# Side chains at an antibody interface with a DUF7508 protein

The target is a bacterial DUF7508 domain-containing protein: MALDQTWEFTALMVASAPGEPGVYALWEKGDLIYYGAALGGTMTIRSRLGDHFSGRDGACTVRATHYSWELSLDPKAREAALLDEYRAAHHRLPRCNAKAA

The starting antibody Fv is: VH: QVQLQQSGPELVKPGASVKISCKASGYDFILSEMNWVKQRPGQGLEWIGRIILIFGTINYSEKFKGKATLTADKSSSTAYMHLSSLTSVDSAVYFCARNNLEYSTDFVMDYWGQGTSVTVSS VL: DILLTQSPAILSVSPGERVSLSCRASQSVDDFLHWYQQRTNGSPRPLIKYASTLLSGIPSRFSGSGSGTDFTLNINSVESEDIADYFCQQAYEEPFTFGAGTKLELK

Computed backbone of the complex, before any changes:
């Protein structure tokens, strides 16, 4: 799975993330805490990760230690599928998606 | 040695504008954010906003949208704050203050400039 | 905006006394609370991050505690160089906000 490969959640590694549409995951010490999507245009995987890193999406995701990403031509549909899979397996949303809802 | 050197004091009339500079040295300017903070006697400290160099993003406190405009020149390692349509409530000391982003963000303003006094005289 | 209320506003002390400065947030900020010192005519400098983590170069007589809404900065034996204003800052959400400060002065 493309989302299984993780990168450290640091300014340099976030700046190296794709400037492309797709989905991403945030991890806190091996625990998946958030799924998100970057729909394209000015919204890219890099820009969304930068928003999380800088605290613009709240304190929950600032605590992330790693991120992963997957390029996608339909990021909304892919994000929904990831959240559905997670909910089916865990009977809840990831904790930082639950706080965003 | 981290240093933030701000431009000198400003005495201006109501309705004028000022542009305050903050020259950074002794660290990697790109791997940082520059915050701007207002201090008036008896009013404490107010966060104006920040410019996050590595991501190219700017965040403002709602109170200062339309009042303050933040920019930076990466080649000279200098951050700027433009204050427009000045009135007496804008008379204050203004600080630039960095947050180091090399490892993670903690939003601690670890180094501050010396402050720039702006006096709006009617 | 998250309001930070500091008390007391002014605290008069003698050298060697233990002091405690209070900062109360209008809503939980978890441990996203930092403490700064500002001496007369100086710029602020950070002392404590994340409520309790002493920053490098800060004397061990300073300590911090608390989480959620109630936070305390302690100085276990005040020295003359500690005469300053002390501010708390929340870093939980934008806009980042500061308390109005506690002025520590000599008796």
């Amino acid at each position: 799975m493309a989302l299984d490969q993780t990168w450290e959640f640091t300014a340099l590694m976030v700046a190296s993330a794709p400037g492309e549409p797709g989905v991403y995951a945030l991890w806190e010490k091996g625990d998946l805490i958030y799924y998100g999507a970057a729909l394209g245009g000015t919204m890219t995987i890099r820009s969304r990760l930068g928003d999380h890193f800088s605290g613009r999406d709240g304190a929950c995701t600032v605590r992330a230690t790693h991120y992963s990403w997957e390029l996608s031509l339909d990021p909304k549909a892919r994000e929904a599928a990831l959240l559905d899979e997670y909910r089916a397996a865990h009977h809840r949303l990831p904790r930082c998606n639950a706080k965003a809802a | 040695q981290v240093q933030l050197q701000q431009s000198g004091p400003e005495l201006v009339k109501p309705g004028a504008s000022v542009k305050i500079s903050c020259k950074a040295s002794g660290y990697d300017f790109i791997l940082s954010e520059m915050n701007w903070v207002k201090q008036r006697p008896g009013q404490g400290l107010e966060w104006i906003g920040r410019i996050i160099l590595i991501f190219g993003t700017i965040n403002y406190s709602e109170k200062f949208k339309g009042k303050a405009t933040l920019t930076a020149d990466k080649s000279s390692s200098t951050a700027y704050m433009h204050l427009s349509s000045l009135t007496s409530v804008d008379s204050a000391v203004y600080f630039c203050a960095r947050n180091n982003l090399e490892y993670s963000t903690d939003f601690v303003m670890d180094y501050w400039g010396q402050g720039t006094s702006v006096t709006v005289s009617s | 905006d998250i309001l930070l209320t500091q008390s007391p506003a002014i605290l008069s002390v003698s050298p060697g006394e233990r002091v405690s400065l209070s900062c109360r947030a209008s809503q939980s900020v978890d441990d996203f609370l930092h403490w700064y010192q500002q001496r007369t005519n100086g710029s602020p400098r950070p002392l404590i991050k994340y409520a309790s983590t002493l920053l490098s170069g800060i004397p061990s007589r300073f300590s911090g505690s608390g989480s959620g809404t109630d936070f305390t900065l302690n100085i276990n034996s005040v020295e003359s160089e500690d005469i300053a204003d002390y501010f708390c800052q929340q870093a939980y959400e934008e806009p980042f906000t500061f308390g109005a400060g506690t002025k520590l002065e000599l008796k």

The structures and binding effects described here, however plausible, are computed rather than measured.

## The heavy-chain loops and their light-chain neighbours

The first variant carries H:I52F and H:L101V, and predicted binding falls far below that of the starting design, our initial reference. (H: and L: mark the binder's heavy and light chains, each numbered sequentially; target residues have no prefix.) H:Ile52 only grazes Ser54, and H:Leu101 only grazes Ala11 and Phe53. The variant cannot be placed reliably on the target, and such light contacts do not explain why.

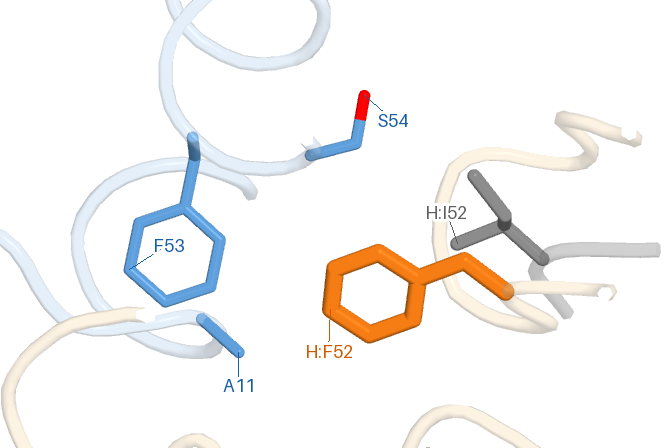
H:I52F beside Ala11, Phe53 and Ser54, with the old side chain gray, the new one orange and target residues blue. In every panel, a dashed line is a polar contact in that particular model; the discussion ignores those that don't recur across predictions.

Predicted affinity after H:F107L and L:D31L stands far below the reference. H:Phe107 lies against Ser54 and Val62, while L:Asp31 forms a salt bridge with Arg63. No dependable complex emerges after the swaps. Leucine cannot replace that charge pairing, a plausible cost, though either swap could be responsible.

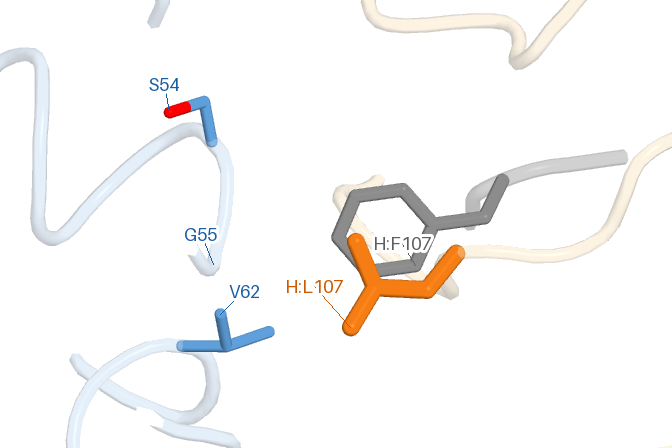
H:F107L beside Ser54, Gly55 and Val62.

H:I54S with H:F107N is expected to lower affinity sharply. H:Ile54 covers a nonpolar patch formed by Ala11, Leu12 and Ala15. Both swaps put small polar groups where hydrophobic ones met the target, which probably weakens packing, although the variant's binding position is uncertain.

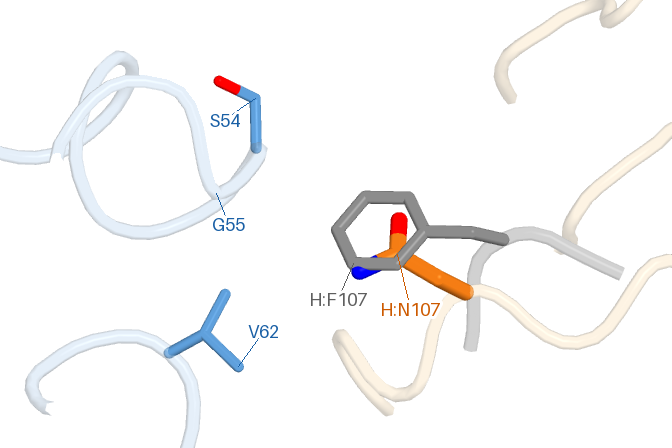
H:F107N beside Ser54, Gly55 and Val62.

The H:N59G and H:Y103S pair helps predicted binding and becomes the reference. H:Asn59 rests against Arg56, which glycine hardly reaches. H:Tyr103 skims Phe9 and Thr10, whereas serine skims Phe53. Nearby, H:Phe107 gains contact with Gly55, while H:Arg50 stops packing against Ser54 and sits close to the like-charged Arg56. These mixed changes offer no clear explanation; smaller side chains may let the loops settle better.

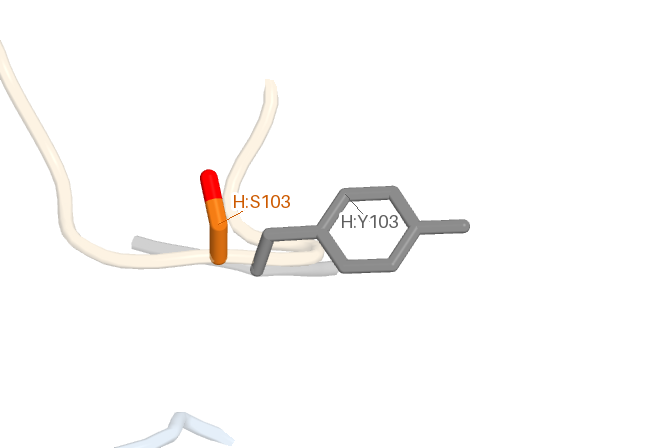
H:Y103S, with no target residue close enough to be drawn.

Modelled binding under H:I54P and H:F107W is severely impaired. The old side chains meet the Ala11 patch and Ser54, Gly55 and Val62, respectively; the new ones cannot be located with confidence. Proline restricts the backbone and tryptophan needs more room, so either could disturb the fit.

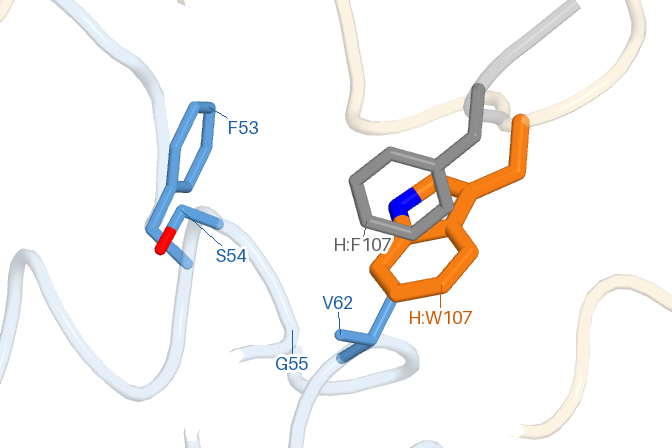
H:F107W beside Phe53, Ser54, Gly55 and Val62.

The binder next takes H:S104W and L:Y92Q, and a large predicted impairment follows. H:Ser104 brushes Phe53, and L:Tyr92 leans on Ala59. With no trustworthy structure for the variant, added bulk and lost aromatic packing both remain possible causes.

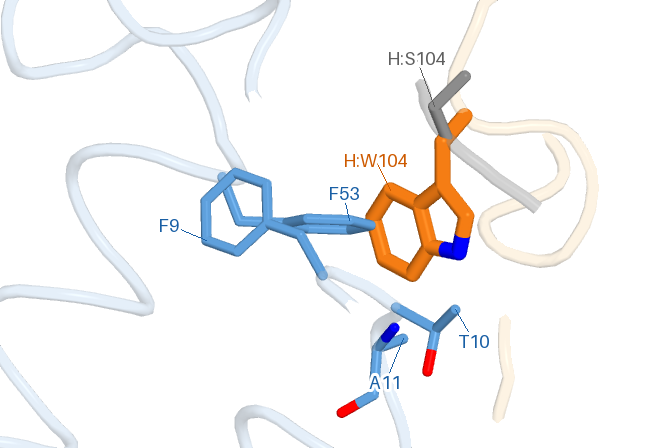
H:S104W, laid onto the earlier design's pose, beside Phe9, Thr10, Ala11 and Phe53.

## Around Phe53 and Arg56

Computed affinity after H:L31I and H:R50D is far below the reference. H:Ile31 keeps leucine's contact with Leu12. H:Asp50 replaces an unfavorable charge pairing with a salt bridge to Arg56, but arginine's hydrogen bond to the Ser54 backbone disappears, as does the bridge from L:Glu94 to Arg56. These losses may outweigh the gains, which include H:Ile52 packing against Ser54 and a backbone hydrogen bond between L:Tyr92 and Ala59.

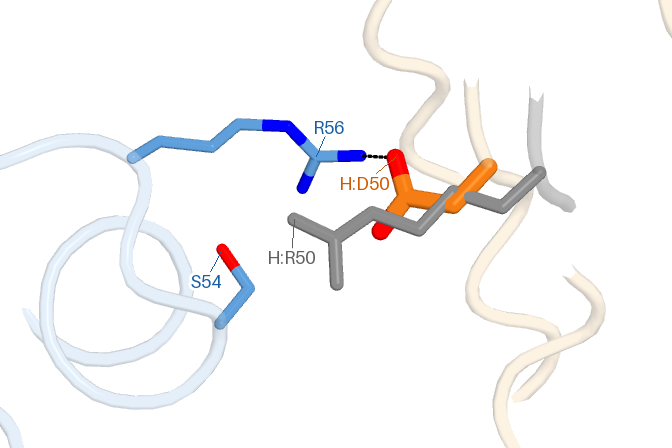
H:R50D beside Ser54 and Arg56.

H:E33A with H:T105S is expected to raise affinity, and both swaps join the reference. Neither H:Glu33 nor its replacement touches the target steadily, and H:Ser105 retains threonine's contact with Phe53. The gains appear elsewhere: H:Ile52 settles against Ser54, and H:Thr57 hydrogen-bonds to Arg56. The benefit thus seems indirect and cannot be assigned to either swap alone.

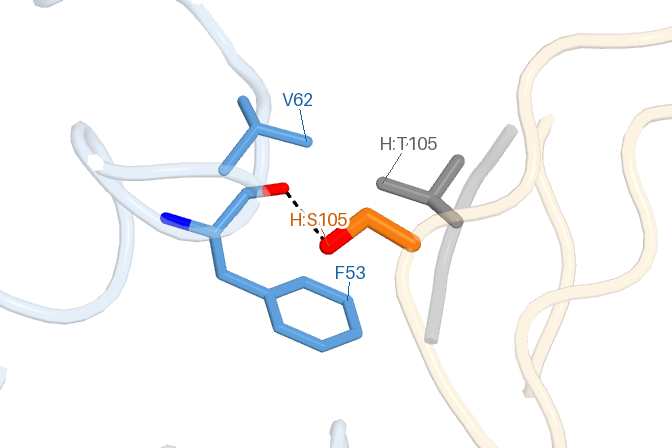
H:T105S beside Phe53 and Val62.

The H:L31K and L:E94Q pair badly hurts predicted binding. Lysine brings charge to a position that packed against Leu12, while glutamine removes the charge that paired with Arg56. Both look chemically unfavorable, but there is no reliable bound arrangement to inspect.

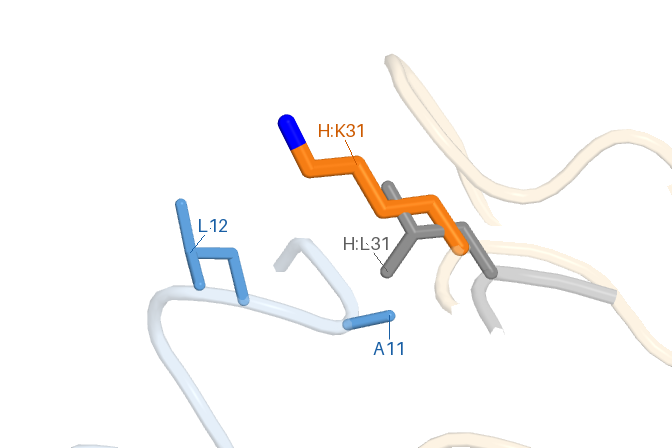
H:L31K beside Ala11 and Leu12.

## From Phe53 to Ala59 and Arg63

Under H:F55Y and L:F32L, modelled binding is greatly impaired. H:Phe55 nestles among Val14, Ala15, Gly50 and Phe53; tyrosine adds a hydrogen bond to the Ala11 backbone but loses Ala15. L:Phe32 spans Ala59, Val62 and Arg63, whereas leucine reaches only Ala59. H:Ile54 also leaves Leu12, and H:Thr57 releases Arg56. The new hydrogen bond and a new salt bridge from L:Asp30 to Lys99 apparently cannot repay the lost packing.

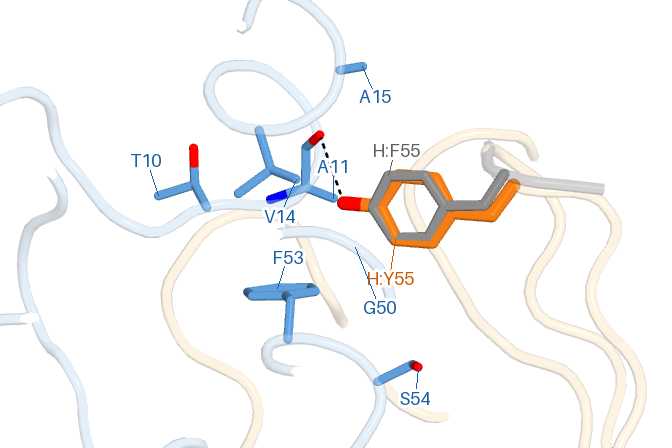
H:F55Y among Ala11, Val14, Ala15, Gly50 and Phe53.

Predicted affinity after L:D31E and L:Y92L lies far below the reference. Leucine maintains contact with Ala59, but L:Glu31 scarcely meets Arg63 and the salt bridge is gone. Arg56 also trades its hydrogen bond with H:Thr57 for one with the H:Ile58 backbone. Glutamate is just one carbon longer than aspartate, suggesting that the Arg63 bridge depends on geometry as well as charge.

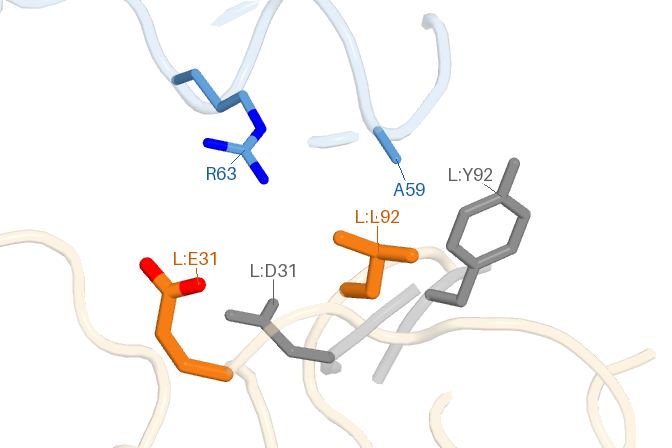
L:Y92L and L:D31E beside Ala59 and Arg63.

H:I52V with H:S105D is expected to lower affinity. The shorter H:Val52 largely withdraws from Ser54, and the H:Thr57 bond to Arg56 is lost. H:Asp105 still lies against Phe53, but an aromatic neighbour may offer little compensation for shielding its charge from water.

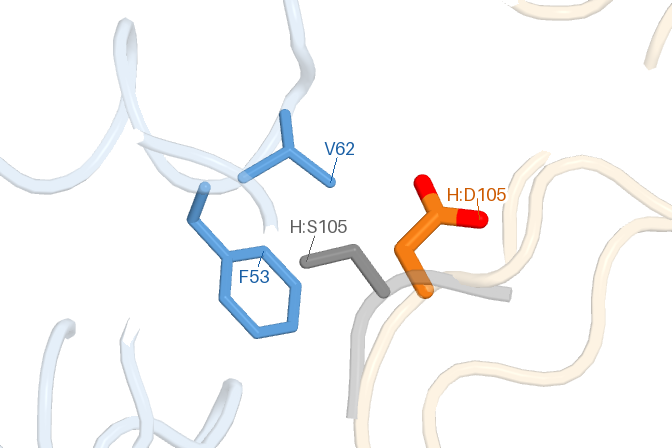
H:S105D beside Phe53 and Val62.

Combining H:S104R and L:F32L hurts computed binding. H:Arg104 exchanges serine's glancing contact with Phe53 for equally faint ones with Arg63 and Ala64. L:Leu32 loses Val62 and Arg63 and hardly reaches Ala59, and the H:Thr57 bond again disappears. Both variants containing L:F32L lose packing, which suggests the ring matters, though neither isolates it.

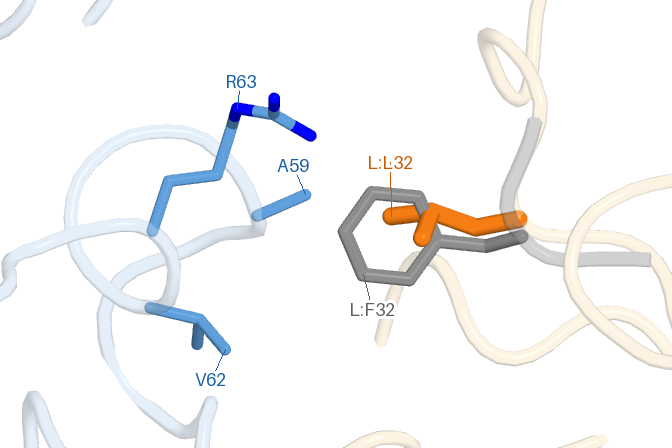
L:F32L beside Ala59, Val62 and Arg63.

Predicted binding under L:Y92D and L:E93R is strongly impaired. L:Asp92 still contacts Ala59, and neither glutamate nor arginine at L:93 engages the target steadily. Arg56 loses both its H:Thr57 bond and its proximity to H:Arg50. The contacts poorly explain so large a drop; a charge beside nonpolar Ala59 may contribute.

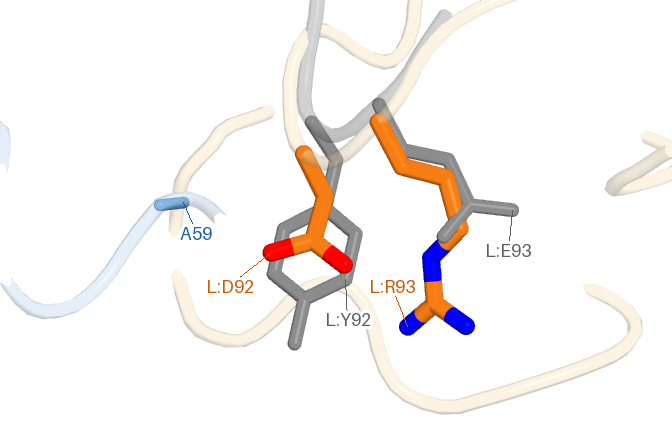
L:Y92D and L:E93R, shown with Ala59.

## The third heavy-chain loop and the salt bridges

The binder receives H:L101M and H:F107I; predicted binding is enhanced, making this the reference. H:Leu101 by now packs against Phe53, and flexible methionine reaches both Phe53 and Ser54. H:Ile107 keeps Val62 while giving up Ser54 and Gly55, so the two side chains may share this surface better. L:Asp30 gains a bridge to Lys99, and H:Arg50 is no longer close to Arg56. The H:Thr57 bond is lost here too, so its loss alone is a weak explanation for earlier declines.

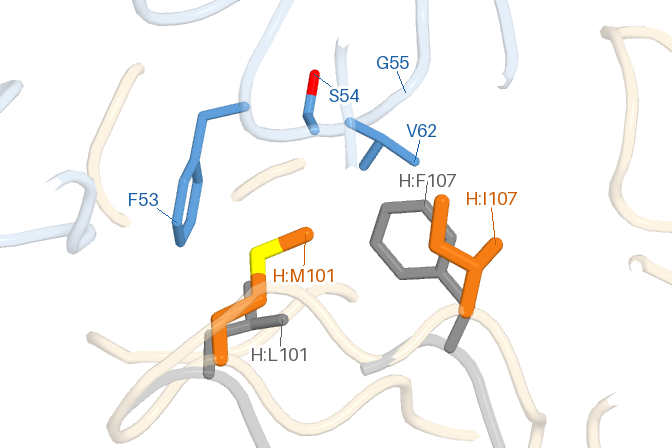
H:F107I and H:L101M beside Phe53, Ser54, Gly55 and Val62.

Modelled affinity after H:G59D and H:S105K stands far below the reference. Unlike glycine, H:Asp59 packs against Arg56 and forms a salt bridge with it, but L:Glu94 loses its own. As with H:R50D, the new acid seems to compete for an existing partner. H:Lys105 keeps Phe53 contact and reaches Phe9, but hydrogen-bonds to the backbone of Ala64, whereas serine bonded to that of Phe53. H:Ile52 also loses its packing against Ser54.

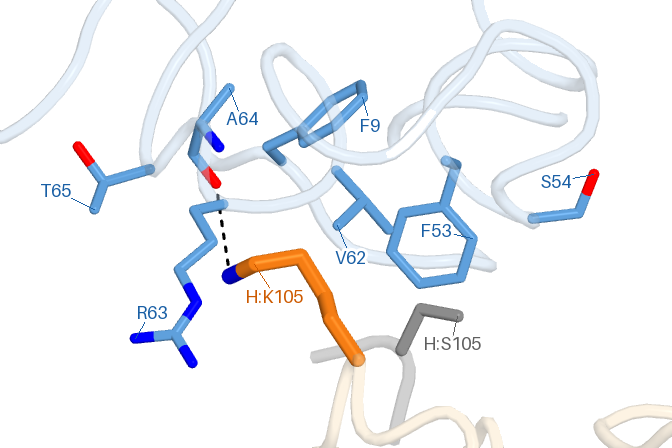
H:S105K with Phe9, Phe53, Val62 and Ala64 among the surrounding residues.

L:D31I with L:E94K is expected to reduce affinity greatly. The swaps remove the acids paired with Arg63 and Arg56, and lysine could repel the latter. That reading rests on the old contacts, since the variant yields no convincing complex.

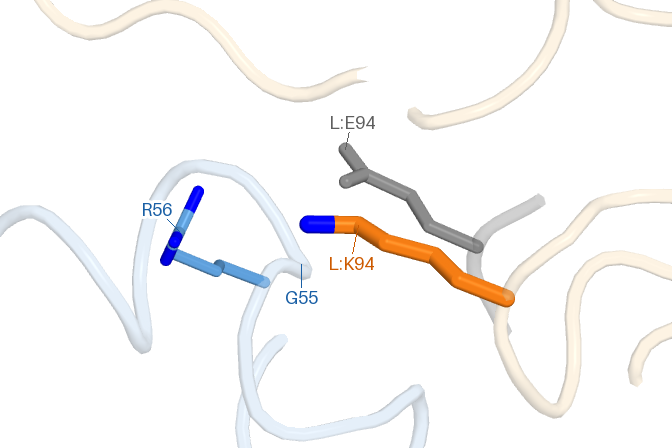
L:E94K beside Gly55 and Arg56.

The L:D31G and L:E94D pair severely hurts predicted binding. Both arginine salt bridges vanish, and neither new residue holds a steady target contact. Glycine has no side chain to offer Arg63, while aspartate keeps the charge but appears too short to reach Arg56.

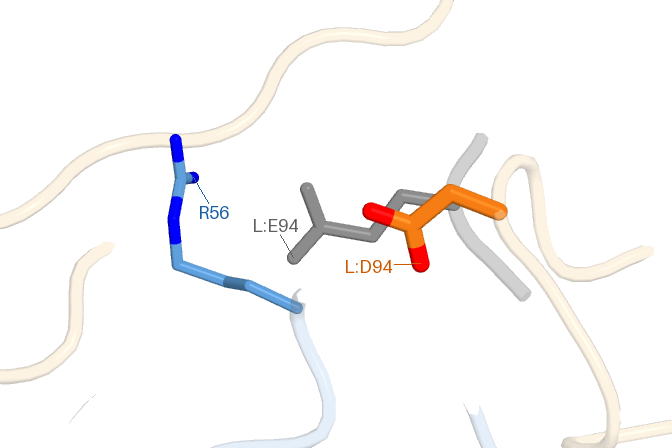
L:E94D beside Arg56.

## The whole interface

The best design carries H:E33A, H:N59G, H:L101M, H:Y103S, H:T105S and H:F107I. It is predicted to bind far better than the start, with a confidently modelled interface.

Its sequence is: VH: QVQLQQSGPELVKPGASVKISCKASGYDFILSAMNWVKQRPGQGLEWIGRIILIFGTIGYSEKFKGKATLTADKSSSTAYMHLSSLTSVDSAVYFCARNNMESSSDIVMDYWGQGTSVTVSS VL: DILLTQSPAILSVSPGERVSLSCRASQSVDDFLHWYQQRTNGSPRPLIKYASTLLSGIPSRFSGSGSGTDFTLNINSVESEDIADYFCQQAYEEPFTFGAGTKLELK

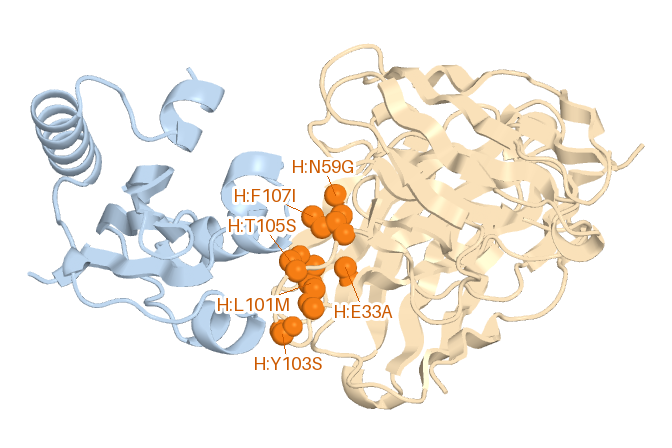
The final complex, with the target pale blue, the binder pale orange and side chains that differ from the start as orange spheres.

The predictions favor hydrophobic cover for the target's helical surfaces: H:Leu31 and H:Ile54 around Leu12, and H:Phe55 among Val14, Ala15, Gly50 and Phe53. Medium-sized nonpolar residues continue that cover, with H:Ile52 against Ser54 and Arg56, H:Met101 against Phe53 and Ser54, and H:Ile107 against Val62. H:Arg50 and the small H:Ser105 supply hydrogen bonds to the backbones of Ser54 and Phe53.

On the light chain, they favor aromatic L:Phe32 and L:Tyr92 around Ala59, and acids of suitable length: L:Asp31 for Arg63 and L:Glu94 for Arg56, supplemented by L:Asp30 for Lys99.

Because every variant combines swaps, individual preferences remain inferences. With that caution, the predictions argue against putting polar or charged groups at the hydrophobic positions, placing charge at H:105, resizing or neutralizing the acids that meet the two arginines, and adding a rival acid beside Arg56.